Student: The target is a DUF4375 domain-containing protein from a Planctomycetaceae bacterium.

Target sequence: MCPAPESLNLLVNSLNGIVDEISSRTASECFETDVPALPYPEQVVVLVFYLDMEVHCDSFEKWMSNPTGALVQETIGILRGIGAHAAADLAACAVKVLPEGLAHDYRERHEQLDQLSDSQLDTLDTLSEAYEMYREDTLRKALMLWKEHDGK

Starting binder sequence: MKEKFEKIKEELDEIAIKYKNDSKKATKEASKLARKYFDEDPDDDETFEDKQNLIFMAKFYVYTQVYKLN

Predicted structure:
């Protein structure tokens, strides 16, 4: 049985180690408040890693409905800032599926997403599948940003 | 919330081992376990957000453990 591509696995494992260390020294009471309090390089790796996990393992719908959804605009801004423009475009398109915008309140987000039409869900699935093509590039750019700032 | 996570951690480790070659299935099973445990151990002060946070923590933990095993 052949393992997943080693370059992608190495990127995931490197970011995982960084995110694990960050998590070990934070209170972890609430994702939405703990992450914005981090230094910018830490926000980058945390938010990009969580985006990758949610979309790869599930979908942009789950990324928007889970605690990550409180920070979608921050995540999109970070993706653009590190040069991951394709991932940023896909994430922005996912948010635009909701014409009134994604609610900040956790329960309101779940209500919005529970009411999506089949057409809206199909769009999110298509965007989620498209993300796979840019996954390695996105993770590499987050890791490069981290290395440039030496984890500050 | 963190206390509930610690109670299911051993089972989450077992999920990561069982599904180490399929991170999508591993995280789905982690979600199911967290949801089951939360629903079977109710607390008057726990909110909808508390439940989703436990599920999120379980998914993240198993996702990272699967990659560590490979």
């Amino acid at each position: 049985m052949c393992p997943a591509p080693e370059s992608l696995n190495l990127l995931v494992n490197s970011l995982n180690g960084i995110v694990d260390e960050i998590s070990s020294r934070t209170a972890s009471e609430c994702f939405e408040t703990d992450v914005p309090a981090l230094p910018y390089p830490e926000q980058v790796v945390v938010l990009v890693f969580y985006l990758d996990m949610e979309v790869h393992c599930d979908s942009f719908e789950k990324w928007m409905s889970n605690p990550t959804g409180a920070l979608v605009q921050e995540t999109i801004g970070i993706l653009r800032g590190i040069g991951a423009h394709a991932a940023a475009d896909l994430a922005a398109c996912a948010v635009k599926v909701l014409p009134e915008g994604l609610a900040h309140d956790y329960r309101e987000r779940h209500e919005q997403l529970d009411q999506l039409s089949d057409s809206q869900l199909d769009t999110l699935d298509t965007l989620s599948e498209a993300y796979e093509m840019y996954r390695e590039d996105t993770l590499r750019k987050a890791l490069m940003l981290w290395k440039e700032h030496d984890g500050k | 919330m963190k206390e509930k996570f610690e109670k299911i951690k051993e089972e989450l480790d077992e999920i990561a081992i069982k599904y180490k070659n399929d991170s999508k299935k591993a995280t789905k099973e982690a979600s199911k376990l967290a949801r089951k445990y939360f629903d079977e151990d109710p607390d008057d002060d726990e909110t909808f957000e508390d439940k989703q946070n436990l599920i999120f923590m379980a998914k993240f933990y198993v996702y990272t453990q699967v990659y560590k095993l490979n």

All structures and binding outcomes here are predictions, with no measurements behind them.

The first step is Gln52 to Asp, in the binder's third helix, where the glutamine rests against the target's Tyr106. What happens?

Tutor: By the model, the variant is more likely to bind, and it becomes the baseline. Asp52 stays against the target's Tyr106 and forms hydrogen bonds to both it and His110. The short carboxylate probably suits these two hydrogen-bond donors.

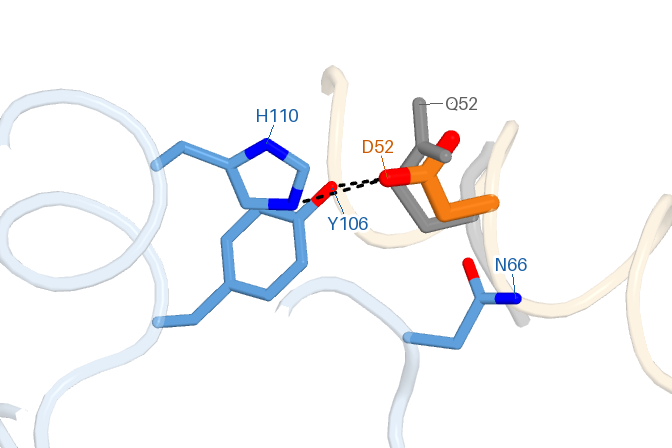
Gln52 to Asp near the target's Asn66, Tyr106 and His110, with the old side chain gray, the new one orange and target residues blue. Dashes in these pictures mark polar contacts in a single prediction; some don't hold up in repeat predictions, and the text doesn't count them.

Student: Further along that helix, Tyr67 lies against the target's Val12 and Asn13. What about Tyr67 to Val?

Tutor: Binding is predicted to be more likely, so the mutation is kept. Valine retains both partners and adds the target's Asn16, although binder Thr64 loses a hydrogen bond to that residue. A compact side chain may fit this target helix better than a large ring.

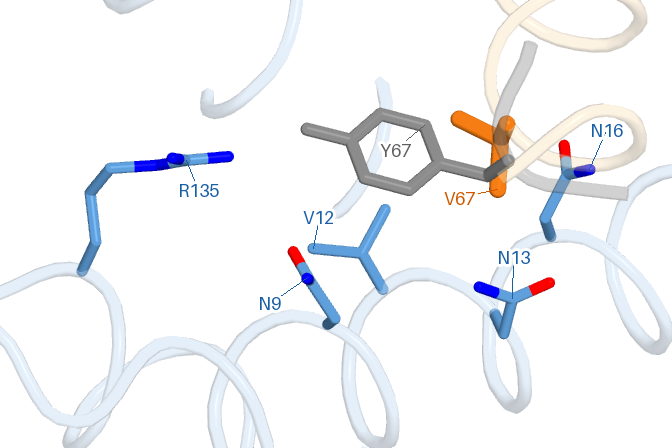
Tyr67 to Val, with the target's Asn9, Val12, Asn13, Asn16 and Arg135.

Student: Next come Lys59 to Ile and Val67 to Glu together. The lysine forms a salt bridge with the target's Glu54, while the valine touches its Val12, Asn13 and Asn16.

Tutor: This pair is far less likely to bind, according to the model, and the baseline stands. The binder cannot be placed reliably, so its new contacts are unknown. Removing a salt bridge or putting a charge beside the target's Val12 could each hurt, but the effects cannot be separated.

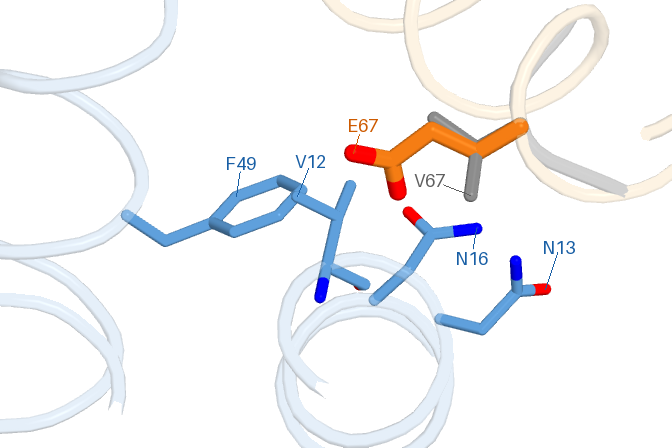
Val67 to Glu, overlaid on the baseline's pose, with the target's Val12, Asn13, Asn16 and Phe49.

Student: How about Phe56 to Ser with Val67 to Met? Val67 has those same partners, and Phe56, midway along the third helix, meets the target's Phe31, Tyr50, Asn66, Pro67 and Thr68.

Tutor: The model makes binding less likely, and neither mutation is kept. Ser56 offers only a hydrogen bond to the target's Asn66, while Met67 touches its Asn9 and Val12. Binder Phe60 also loses the target's Val19 and Phe49. Reduced aromatic packing is a plausible cause, though the methionine may contribute.

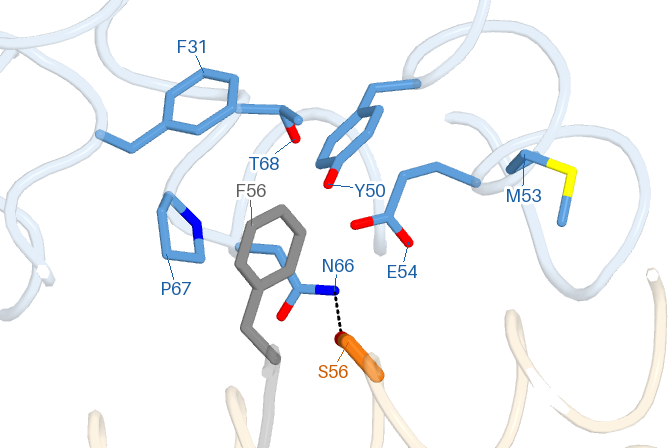
Phe56 to Ser among the target's Phe31, Tyr50, Met53, Glu54, Asn66, Pro67 and Thr68.

Student: And Ser23 to Val with Lys59 to Phe? Ser23, in the second helix, only grazes the target's His56 and Cys57, and Lys59 pairs with its Glu54.

Tutor: Together they raise the predicted likelihood of binding, and both enter the baseline. Val23 settles against the target's Cys57, and Phe59 covers its Met53 and Cys57. The added nonpolar contact may outweigh the lost salt bridge, but neither mutation can take the credit alone.

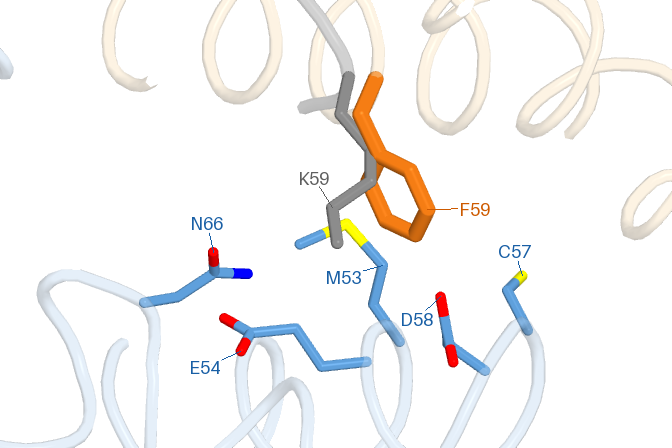
Lys59 to Phe, with the target's Met53, Glu54, Cys57, Asp58 and Asn66.

Student: Phe48, early in the third helix, now just brushes the target's His110. What does Phe48 to Asp do?

Tutor: It makes the design far more likely to bind in the model, and it is carried forward. Asp48 hardly reaches the target's Tyr106, so the contacts do not explain so large a gain. Perhaps an exposed position near the start of a helix suits aspartate better than a hydrophobic ring.

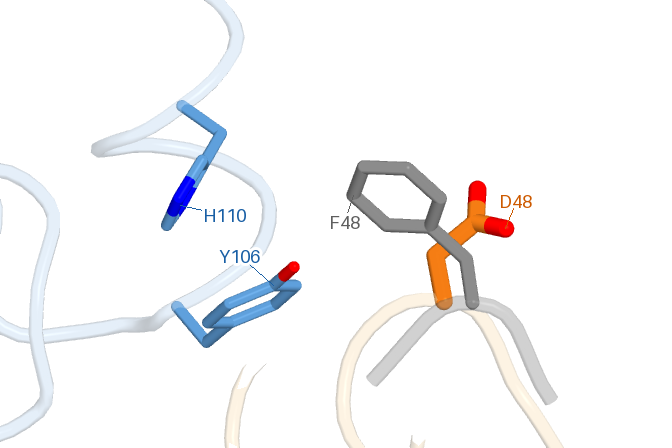
Phe48 to Asp beside the target's Tyr106 and His110.

Student: Binder Phe60 sits against the target's Val19, Phe49, Tyr50 and Met53. How does Phe60 to Ile fare?

Tutor: The predicted chance of binding is about the same, and the baseline keeps phenylalanine. Isoleucine holds on to the target's Tyr50 and Met53 but loses Val19 and Phe49, which suggests those two contacts are dispensable.

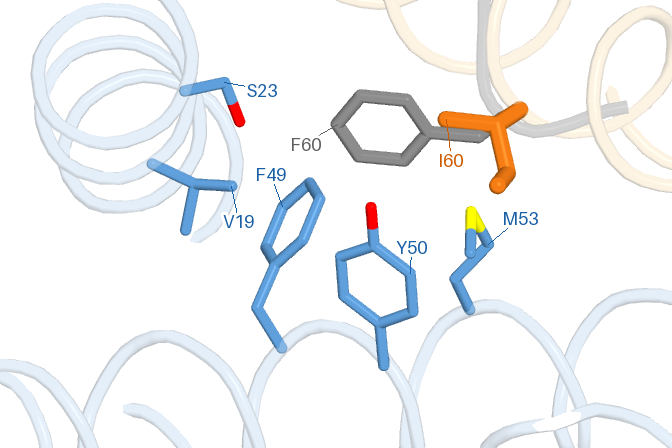
Phe60 to Ile, with the target's Val19, Ser23, Phe49, Tyr50 and Met53.

Student: What of Asp48 to Ile plus Val67 to Thr? Asp48 skims the target's Tyr106, and Val67 still meets its Val12, Asn13 and Asn16.

Tutor: That variant is less likely to bind, by the model, and is set aside. Ile48 finds no consistent partner. Thr67 gains a hydrogen bond to the target's Asn16 but gives up Val12. The cost could come from that lost nonpolar contact, from making binder position 48 hydrophobic again, or both.

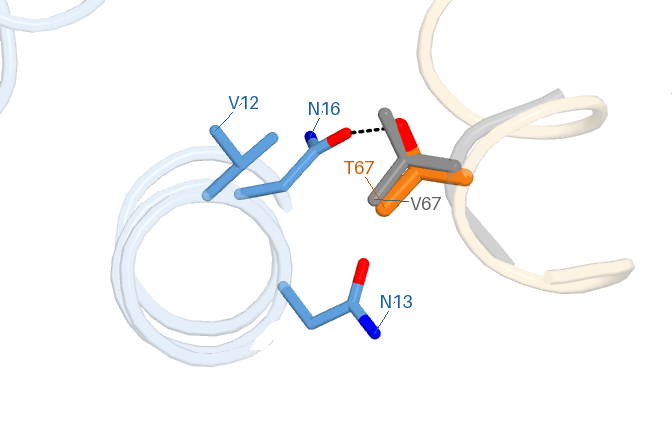
Val67 to Thr next to the target's Val12, Asn13 and Asn16.

Student: Back in the second helix, Val23 leans on the target's Cys57. What follows from Val23 to Tyr?

Tutor: The modelled likelihood of binding falls sharply, so valine stays. Tyrosine makes only faint contact with the target's Cys57, which binder Lys24 now touches. The ring may be too bulky to sit where valine does.

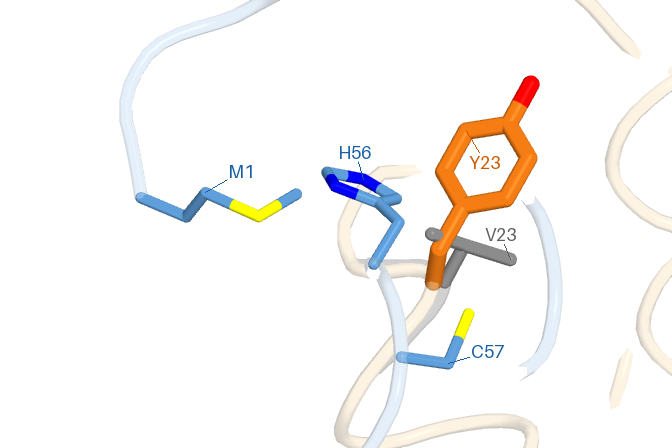
Val23 to Tyr, with the target's Met1, His56 and Cys57.

Student: Tyr63, in the third helix, lies over the target's Phe49, Met53 and Cys57. What about Tyr63 to Phe?

Tutor: The model rates this less likely to bind, and tyrosine is retained. Phenylalanine keeps those contacts and adds the target's Val12, so packing does not explain the drop. In the starting design Tyr63 hydrogen-bonds to the target's Asp52 and Arg135. Its hydroxyl may therefore suit that polar edge, although those bonds are not seen in the baseline.

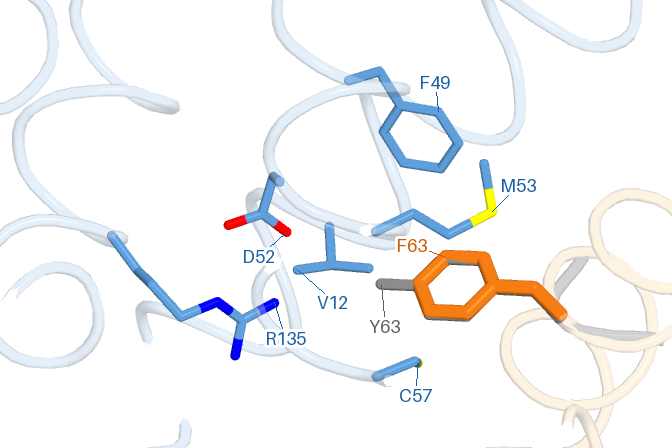
Tyr63 to Phe among the target's Val12, Phe49, Asp52, Met53, Cys57 and Arg135.

Student: Binder Glu49 touches the target's Tyr106 and sits near its Glu32, another negative charge. What does Glu49 to Arg give?

Tutor: Binding is about as likely as before in the prediction, so Glu49 remains. Arginine forms a salt bridge with the target's Glu32 and still touches Tyr106. Water may screen these charges enough that the pairing earns little.

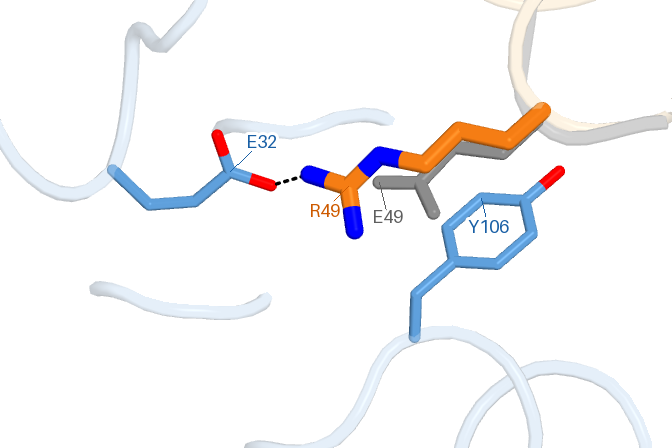
Glu49 to Arg beside the target's Glu32 and Tyr106.

Student: Binder Phe59 now spans the target's Met53, Glu54 and Cys57. How does Phe59 to Asn compare?

Tutor: The model sees no real change in the chance of binding, and the baseline holds. Asn59 only grazes the target's Met53, while binder Phe56 picks up the target's Thr68. The ring at 59 thus appears unnecessary, despite its contacts.

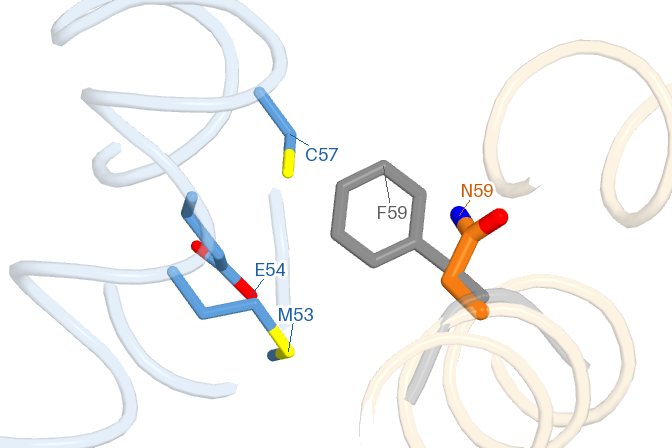
Phe59 to Asn, with the target's Met53, Glu54 and Cys57.

Student: And Tyr63 to Met, replacing the ring that rests on the target's Phe49, Met53 and Cys57?

Tutor: Binding becomes far less likely by the model, and the mutation is dropped. Methionine keeps the target's Met53 and Cys57 but misses Phe49. The binder shifts, and its Asp52 loses the hydrogen bond to the target's Tyr106. Since phenylalanine costs less here, an aromatic ring probably helps hold the binder in position.

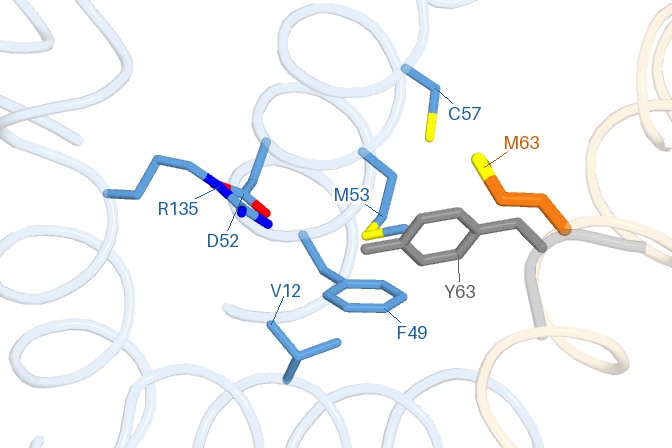
Tyr63 to Met among the target's Val12, Phe49, Asp52, Met53, Cys57 and Arg135.

Student: In the second helix, Lys24 lies against the target's His56, and Thr27 just reaches its Cys57. What happens with Lys24 to Met and Thr27 to Tyr?

Tutor: The pair is predicted to be much less likely to bind, so neither is adopted. Tyr27 contacts the target's Cys57 and Asp58, hydrogen-bonding to the latter, while Met24 leaves His56 and scarcely meets Cys57. Losing the lysine's contact or crowding this helix with a ring might be responsible.

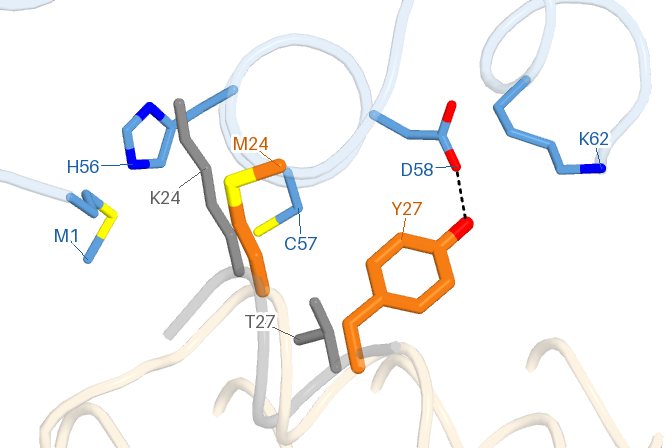
Lys24 to Met and Thr27 to Tyr, with the target's Met1, His56, Cys57, Asp58 and Lys62.

Student: What about Val23 to Pro, where valine touches the target's Cys57?

Tutor: It leaves the modelled likelihood of binding essentially level, and Val23 stays. Proline has only a glancing contact with that cysteine. So does tyrosine, which fares far worse, suggesting that size matters more here than the contact itself.

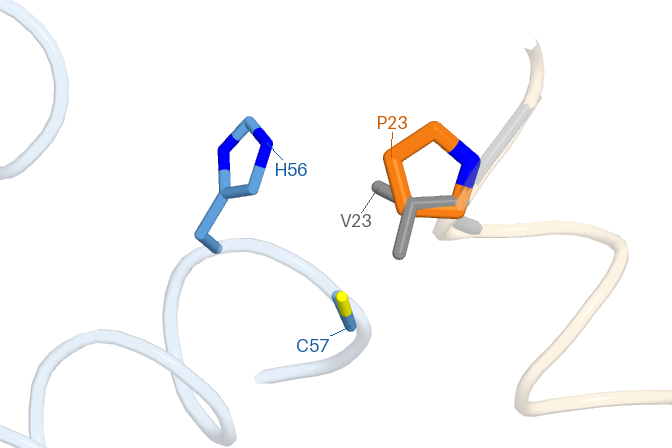
Val23 to Pro near the target's His56 and Cys57.

Student: And Phe60 to Gln, at the ring facing the target's Val19, Phe49, Tyr50 and Met53?

Tutor: By the model, it is about as likely to bind as the baseline, which is unchanged. Like isoleucine, glutamine keeps just the target's Tyr50 and Met53. Reaching those two seems sufficient, even for a polar side chain.

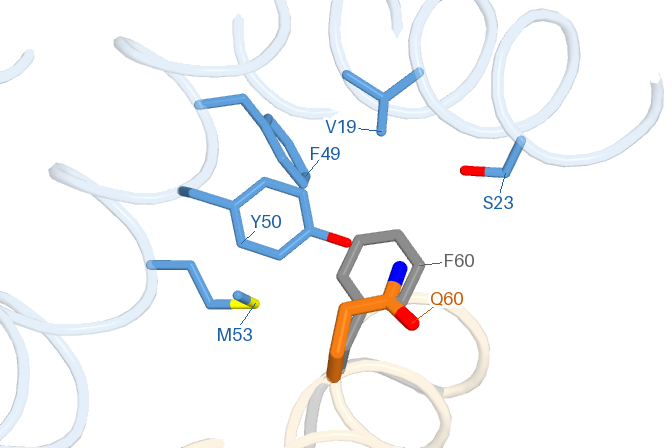
Phe60 to Gln, with the target's Val19, Ser23, Phe49, Tyr50 and Met53.

Student: Which design ranks highest overall?

Tutor: The one carrying Ser23 to Val, Phe48 to Asp, Gln52 to Asp, Lys59 to Phe and Tyr67 to Val. The model finds it far more likely to bind than the start and is confident about its interface.

Its sequence: MKEKFEKIKEELDEIAIKYKNDVKKATKEASKLARKYFDEDPDDDETDEDKDNLIFMAFFYVYTQVVKLN

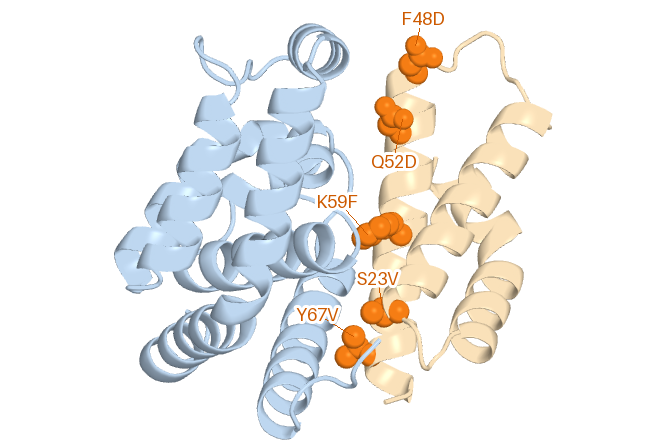
The whole final complex, with the target pale blue, the binder pale orange and side chains that differ from the start as orange spheres.

Student: So what does this target want from a binder?

Tutor: The predictions favor an interface carried by the binder's third helix. The clearest preference is tyrosine at 63, over the target's Phe49, Met53 and Cys57, where both ring and hydroxyl seem to count. They also favor aspartate at 52 to hydrogen-bond with the target's Tyr106, compact valine at 67 against its Val12, Asn13 and Asn16, and aspartate over phenylalanine at 48. Binder Phe56 looks worth keeping, though it is only changed as part of a pair. The binder's Thr64 and Lys68 meet the target's Asn16 and Asp20 respectively, but are never varied.

Binder positions 49, 59 and 60 look more tolerant, accepting arginine, asparagine, and isoleucine or glutamine in turn. In the second helix, the predictions favor a small residue at 23. They argue against tyrosine there, against methionine at 24 combined with tyrosine at 27, and against removing the ring at 63. Glutamate, methionine and threonine at 67 each appear only in pairs that rank lower, so they call for caution without being individually to blame.